# Designing a nanobody against a PqqD family protein

The target is a PqqD family protein from Nocardiopsaceae.

Target sequence: MRTGTPAADTHFVVTDEGAMLLNLATGKFFGLNPTAAAIWTGLAEGTEPAAIAAGLAPSFNVSEERLFADVRRLVETLRGHGLLTDAGDRT

Starting nanobody, numbered sequentially along the chain: QVQLVESGGGLVQTGDSLRLSCAASGRTSNINSMGWFRQAPGKERELVAAISRSGSITYYADFAKGRFTISRDNAKNMLYLRMSSLKPEDTAVYYCAAEYRDPDDIISEMFNYWGQGTQVTVSS

Every structure and every outcome described here is computed by a structure prediction model; no assay has measured any of this binding.

## Design 1: I106K/M110I

The first design changes two CDR3 residues of the starting nanobody, I106K and M110I, and ranks worse, so the start remains the current lead. Ile106 lies against the target's Asn33, Ala36 and Asp70 and pairs backbone to backbone with Asn33. Met110 covers the target's Met20, Phe29, Phe30 and Gly31 and pairs with the backbone of Phe29. After the substitutions, neither residue is placed with confidence. Lysine's charge probably suits the contact with Ala36 poorly, but the two changes are not separated.

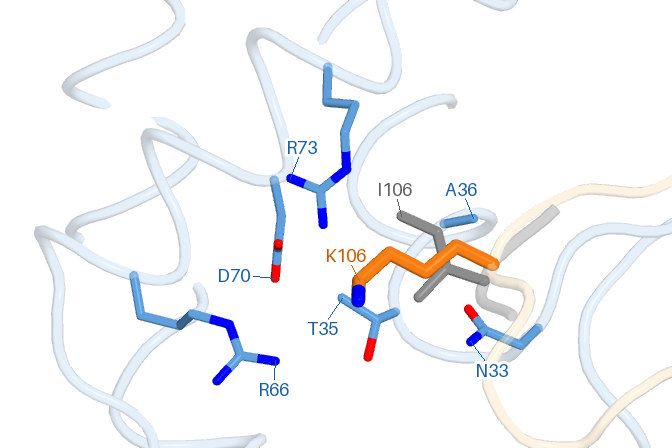
Close-up of I106K, with the old side chain in gray, the new one in orange and target residues including Asn33, Ala36 and Asp70 in blue. Throughout, dashed lines are the polar contacts of just the one model drawn; the text follows the consensus of the predictions, so the two can differ.

## Design 2: N32G/S108A

N32G in CDR1 and S108A in CDR3 are together predicted to be neutral, and the lead does not change. Asn32 sits at the edge of the interface, only grazing the target's Glu17, and glycine does the same. Ser108 pairs through its backbone with the backbone of the target's Gly31, and Ala108 keeps that pairing. The likely reason for the small effect is that neither original side chain does much at the interface.

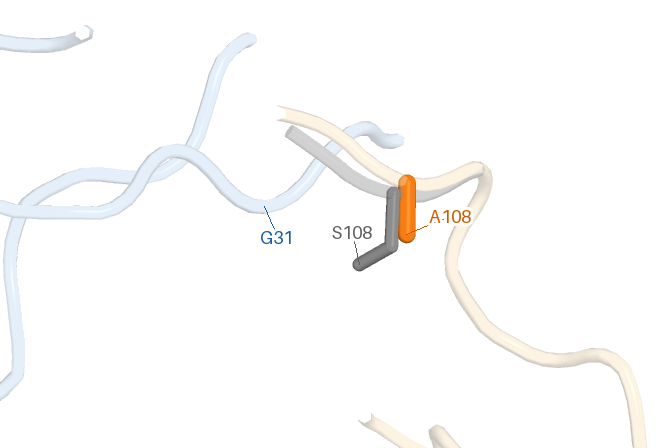
Close-up of S108A beside the target's Gly31.

## Design 3: S54T/R101D

This design combines S54T in CDR2 with R101D in CDR3 and is expected to be a weaker binder than the current lead, which stays in place. Ser54 hydrogen-bonds to the target's Asp16, while the Arg101 side chain reaches the backbone of the target's Gly31. Neither replacement settles into a reliable position. Aspartate is shorter than arginine and carries the opposite charge, which may cost the contact with Gly31; the share due to threonine is unknown.

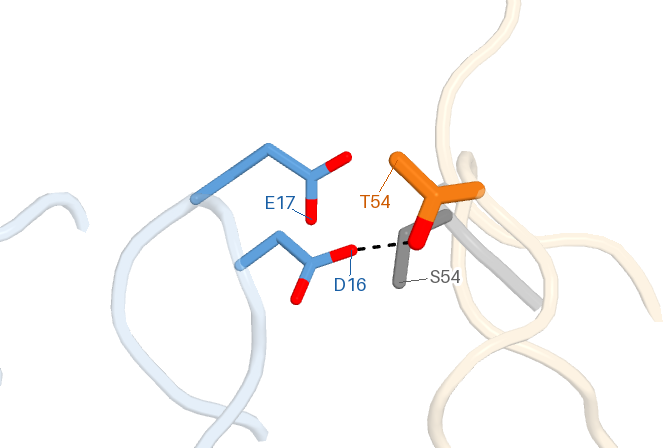
Close-up of S54T near the target's Asp16 and Glu17.

## Design 4: S33I/I106Y

S33I in CDR1 and I106Y in CDR3 are predicted to strengthen binding, and the design becomes the current lead. Ser33 only skirts the target's Glu17 and Met20, whereas Ile33 rests firmly against Met20. Tyr106 keeps the backbone pairing with Asn33, touches the target's Thr35, Ala36 and Asp70, and adds a hydrogen bond to Asp70. Nearby, Arg101 gains contacts with the target's Gly31 and Leu32. Tyrosine plausibly suits this site because it offers both an aromatic surface and a polar group, though Ile33 may contribute as much.

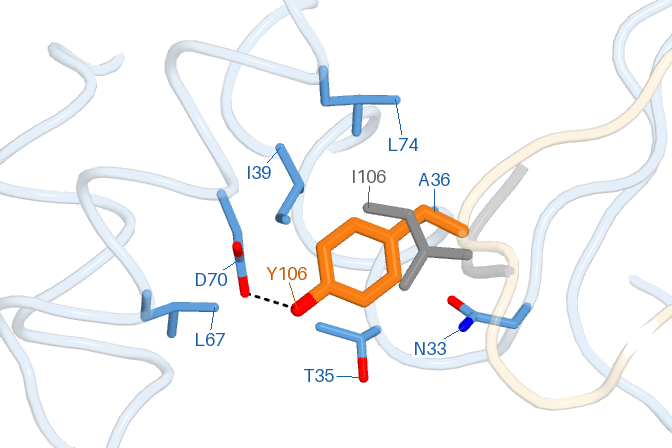
Close-up of I106Y among target residues including Asn33, Thr35, Ala36 and Asp70.

## Design 5: I107K/S108G

Two neighbouring CDR3 substitutions, I107K and S108G, rank far worse than the current lead and are not carried forward. Ile107 sits among the target's Phe30, Leu32 and Leu74, and Ser108 pairs with the backbone of Gly31. Both positions lose their confident placement. A charged lysine in such hydrophobic surroundings is a likely cause, although the glycine could also contribute.

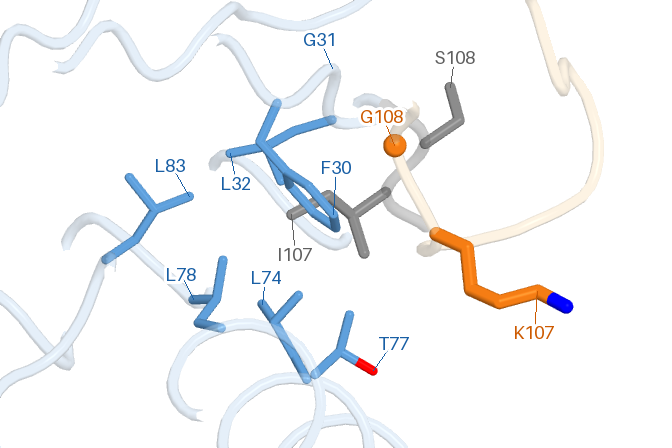
Close-up of I107K and S108G, with target residues including Phe30, Gly31, Leu32 and Leu74.

## Design 6: N32I/I57V

With N32I in CDR1 and I57V in CDR2, the design scores about level with the current lead, which is retained. Ile32 now lies against the target's Glu17. Val57 loses the loose contact that Ile57 had with the target's Val13, Val14 and Thr15, and Arg101 no longer touches Gly31. Valine is only slightly smaller than isoleucine, which fits a small effect at an already loose contact.

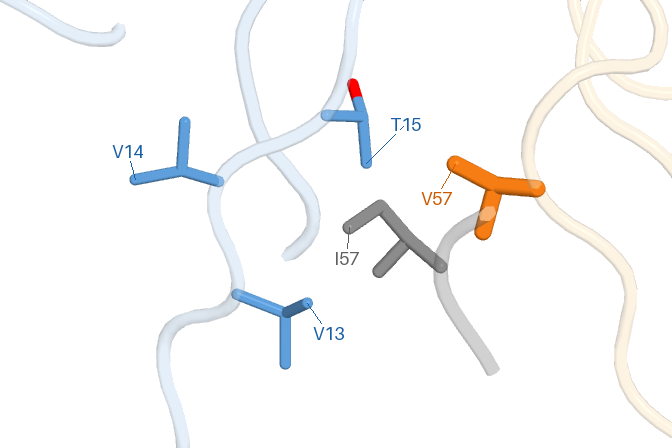
Close-up of I57V near the target's Val13, Val14 and Thr15.

## Design 7: S56G/M110I

S56G in CDR2 and M110I in CDR3 make no clear difference to the predicted ranking, so the lead stands. Gly56 gives up a marginal contact with the target's Asp16. Ile110 keeps the backbone pairing with Phe29 and still covers the target's Phe29 and Phe30, but leaves Met20, which the binder's Ala50 now touches. Isoleucine probably serves here because it is also hydrophobic.

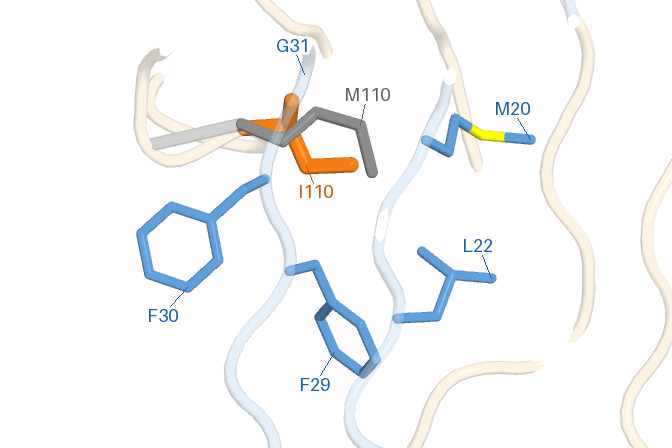
Close-up of M110I, with target residues including Met20, Phe29 and Phe30.

## Design 8: A50M/I57V

A50M and I57V, both in CDR2, give a design that ranks better and replaces the current lead. Ala50 only brushes the target's Met20; Met50 spreads over Met20, Leu22 and Phe29. Val57 stays loosely beside Val13 and Val14. The longer hydrophobic side chain at position 50 is the likelier source of the gain, since I57V also appears in the neutral Design 6, but neither substitution is tested alone.

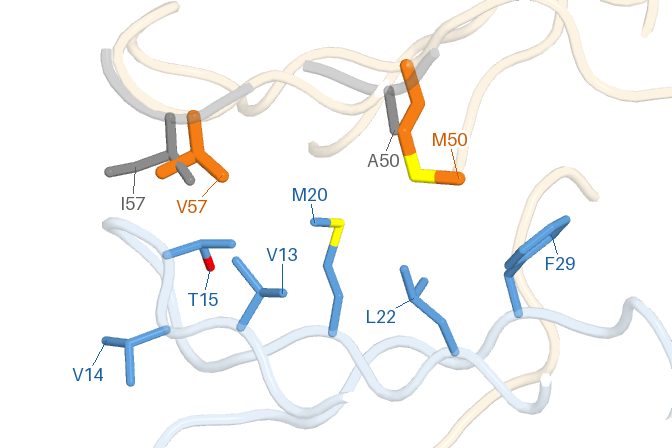
Close-up of I57V and A50M, with target residues including Val13, Val14, Met20, Leu22 and Phe29.

## Design 9: V57T/Y59H

Two further CDR2 substitutions, V57T and Y59H, are predicted to weaken binding, and the lead is kept. Tyr59 rests on the target's Leu22, a contact His59 does not hold. Thr57 likewise has no steady partner, although Arg101 gains a hydrogen bond to the backbone of Gly31. Both new side chains are more polar than those they replace, which may suit the hydrophobic residues nearby less well.

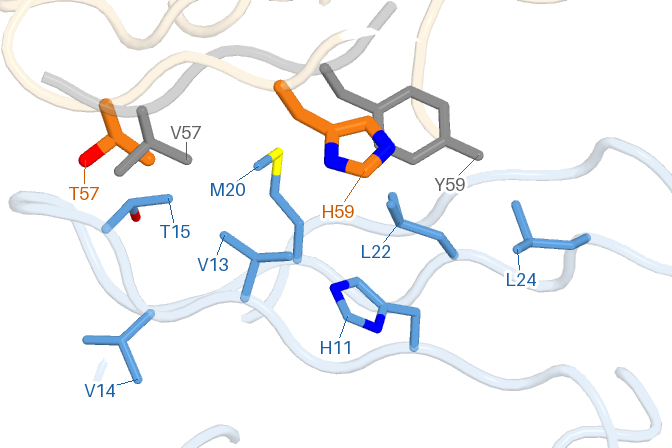
Close-up of Y59H and V57T, with target residues including Val13, Val14 and Leu22.

## Design 10: V57Y/I107S

V57Y in CDR2 paired with I107S in CDR3 scores below the current lead, which is unchanged. Tyr57 gains contact with the target's Val13 and Met20. Ser107, however, keeps only Phe30 of the set that Ile107 touches: Phe30, Leu32, Leu74 and Thr77. Tyr59 also leaves Leu22, and Tyr106 leaves Leu74. Serine is probably too small and polar to replace isoleucine here, though the tyrosine may add to the loss.

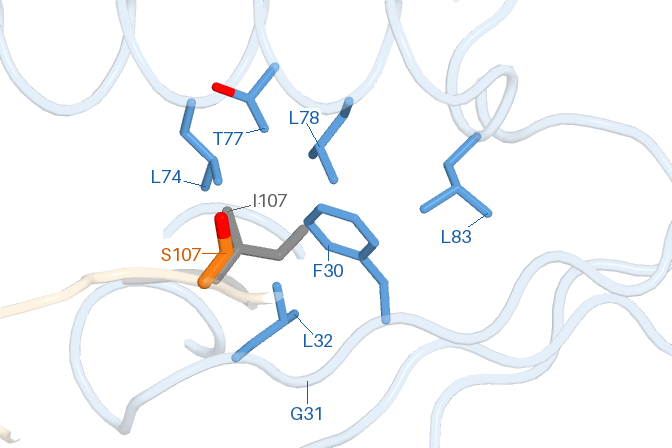
Close-up of I107S, with target residues including Phe30, Leu32, Leu74 and Thr77.

## Design 11: D105G/E109M

D105G and E109M, both in CDR3, are predicted to be strongly deleterious together, and the lead remains. Yet Gly105 keeps the hydrogen bond from its backbone to the target's Asn33, and Met109 still lies against Phe30. Arg101 even gains a hydrogen bond to the backbone of Glu17, while Tyr106 loses Leu74. These modest changes do not explain so large a drop.

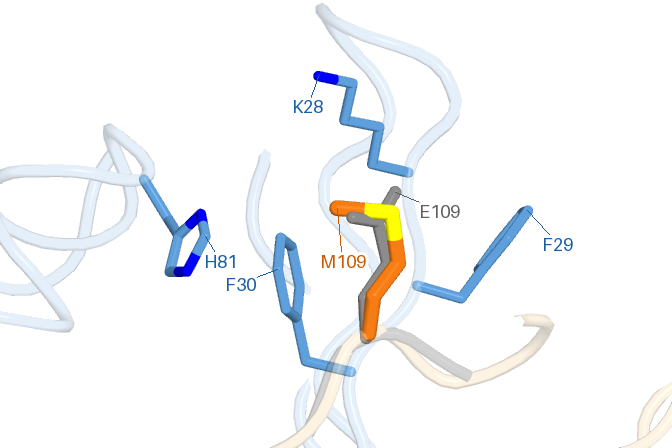
Close-up of E109M, with target residues including Lys28, Phe29 and Phe30.

## Design 12: I33F/Y59R

Combining I33F in CDR1 with Y59R in CDR2 is predicted to be neutral, leaving the lead as it is. Phe33 keeps the contact with the target's Met20 and adds Thr15. Arg59 holds Leu22 only loosely, and Met50 loses Leu22 as well. The larger aromatic ring at position 33 may offset what is lost around Leu22.

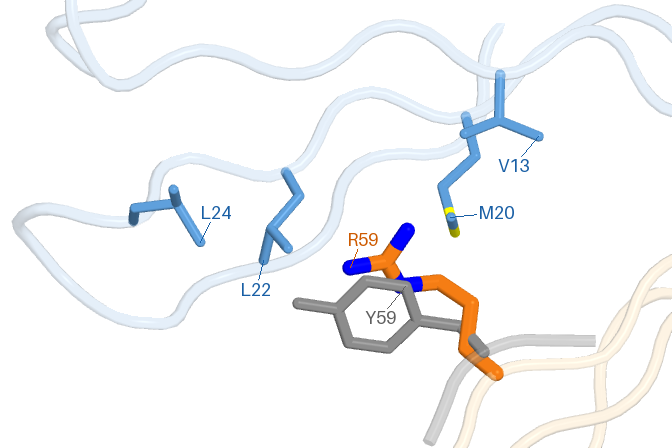
Close-up of Y59R, with target residues including Val13, Met20 and Leu22.

## Design 13: S54H/M110I/F111G

This design joins S54H in CDR2 to M110I and F111G in CDR3; it ranks far better and becomes the current lead. Ser54 makes one hydrogen bond to the target's Asp16. His54 contacts both Asp16 and Glu17, with hydrogen bonds to each, and Ser52 and the backbone of Arg53 now also bond to Asp16. Ile110 keeps most of methionine's contacts, while Gly111 gives up Phe29. Histidine's larger, polar ring plausibly suits this acidic pair, but the three substitutions are not separated.

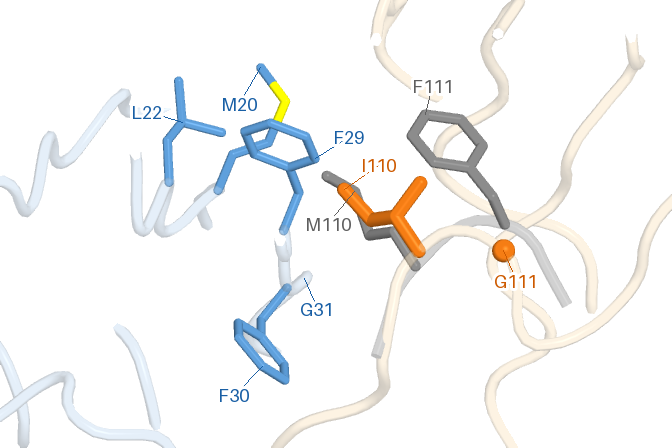
Close-up of M110I and F111G, with target residues including Met20, Phe29 and Phe30.

## Design 14: D104G/G111F

D104G and G111F, both in CDR3, produce a design expected to be a much weaker binder than the current lead, which stays. Phe111 regains the target's Phe29, and Gly104 comes near Asn33. Against this, the backbone of Arg53 loses its bond to Asp16, His54 leaves Glu17, and Glu99 leaves Gly31. Glycine may loosen the loop at position 104, but the contacts do not show which substitution does the harm.

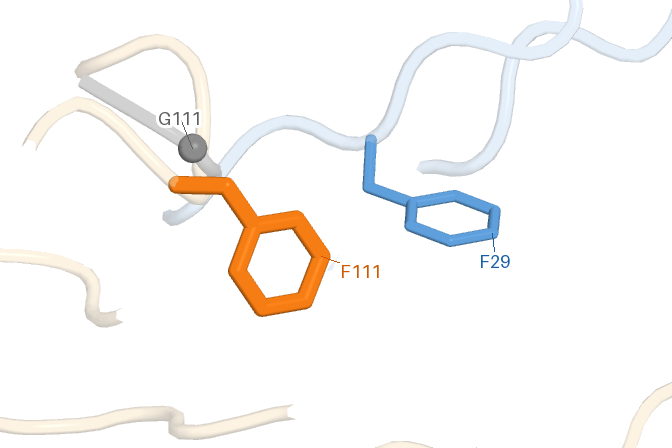
Close-up of G111F beside the target's Phe29.

## Design 15: S56A/Y59F/D105E

Three substitutions, S56A and Y59F in CDR2 and D105E in CDR3, leave the predicted ranking about the same, and the lead is not replaced. Ala56 loses a hydrogen bond to the target's Asp16, whereas Phe59 keeps Leu22 and adds His11 and Leu24. Glu105 preserves the backbone bond to Asn33. Phenylalanine probably works at position 59 because it retains the aromatic ring.

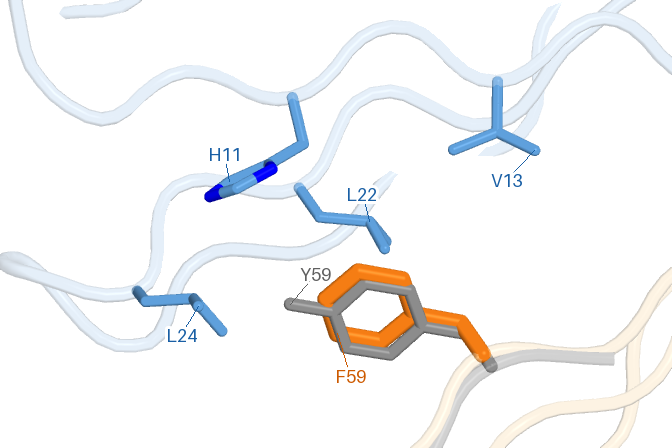
Close-up of Y59F near the target's His11, Val13, Leu22 and Leu24.

## Design 16: H54N/E99N

H54N in CDR2 and E99N in CDR3 together rank far worse, so the lead holds. Asn54 merely grazes the target's Asp16, losing the hydrogen bonds and the contact with Glu17. The bonds to Asp16 from Ser56 and from the backbone of Arg53 also disappear, and Asn99 touches Gly31 only lightly. Arg101 gains a salt bridge with Glu17, which does not rescue the design. Asparagine's smaller side chain may cover the acidic pair less well.

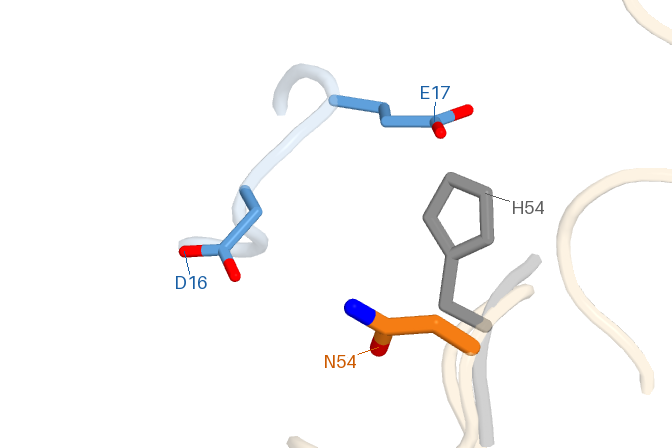
Close-up of H54N near the target's Asp16 and Glu17.

## Design 17: H54S/I110M

H54S in CDR2 and I110M in CDR3 restore the starting residues at both positions, and the design is predicted to bind less well than the current lead. Ser54 keeps a hydrogen bond to Asp16 but loses Glu17, and Ser52 and Arg53 lose their bonds to Asp16. Met110 retains Phe29 and its backbone pairing but not Met20 or Phe30. Tyr59 gains contacts with His11 and Val13. The smaller serine probably accounts for part of the loss, though methionine is not ruled out.

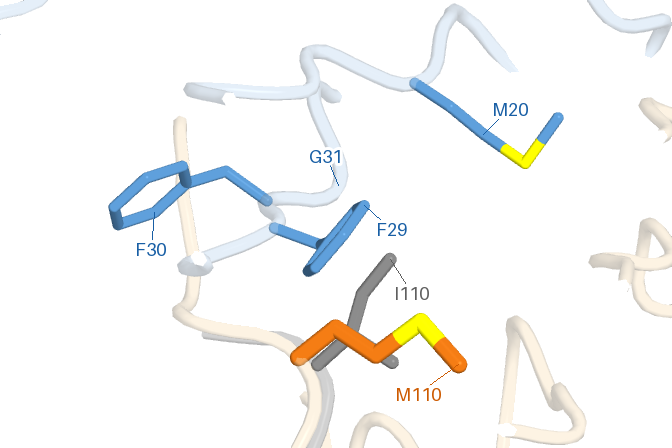
Close-up of I110M, with the target's Met20, Phe29, Phe30 and Gly31.

## The best design

The best design overall is Design 13, which ranks far better than the start. It carries S33I, A50M, S54H, I57V, I106Y, M110I and F111G.

Final nanobody sequence: QVQLVESGGGLVQTGDSLRLSCAASGRTSNINIMGWFRQAPGKERELVAMISRHGSVTYYADFAKGRFTISRDNAKNMLYLRMSSLKPEDTAVYYCAAEYRDPDDYISEIGNYWGQGTQVTVSS

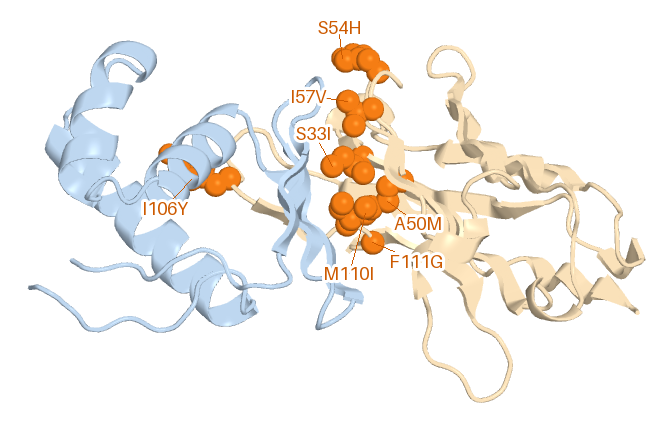
The whole final complex, with the target in pale blue, the binder in pale orange and the side chains that differ from the start as orange spheres.

## What this target wants from a binder

The predictions favor a hydrophobic centre flanked by polar contacts. At the centre, binder position 107 favors isoleucine against the target's Phe30, Leu32 and Leu74; lysine and serine both appear in weaker designs, though never alone. Position 50 favors methionine over Met20, Leu22 and Phe29. Position 33 accepts isoleucine or phenylalanine, and position 110 seems to accept isoleucine or methionine.

At the edges, position 106 favors tyrosine, which combines contact with Ala36 and a hydrogen bond to Asp70. Position 54 favors histidine beside Asp16 and Glu17; the designs with threonine, asparagine or serine there all fall below their leads, each with a second change. Arginine at 101 looks worth keeping, since the one design with aspartate there ranks worse.

Some positions are more forgiving. Position 108 works through its backbone and tolerates alanine. Position 59 tolerates phenylalanine and perhaps arginine, while histidine appears only in a weaker design. Position 57 tolerates valine, but threonine and tyrosine occur in weaker pairs. Phe111 is dispensable in the best design, despite its contact with Phe29.

The predictions advise against charge in the hydrophobic centre and caution against glycine at 104 or 105, as both occur in much weaker designs. Those losses are shared with other substitutions and are not explained by contacts, so they remain warnings rather than rules.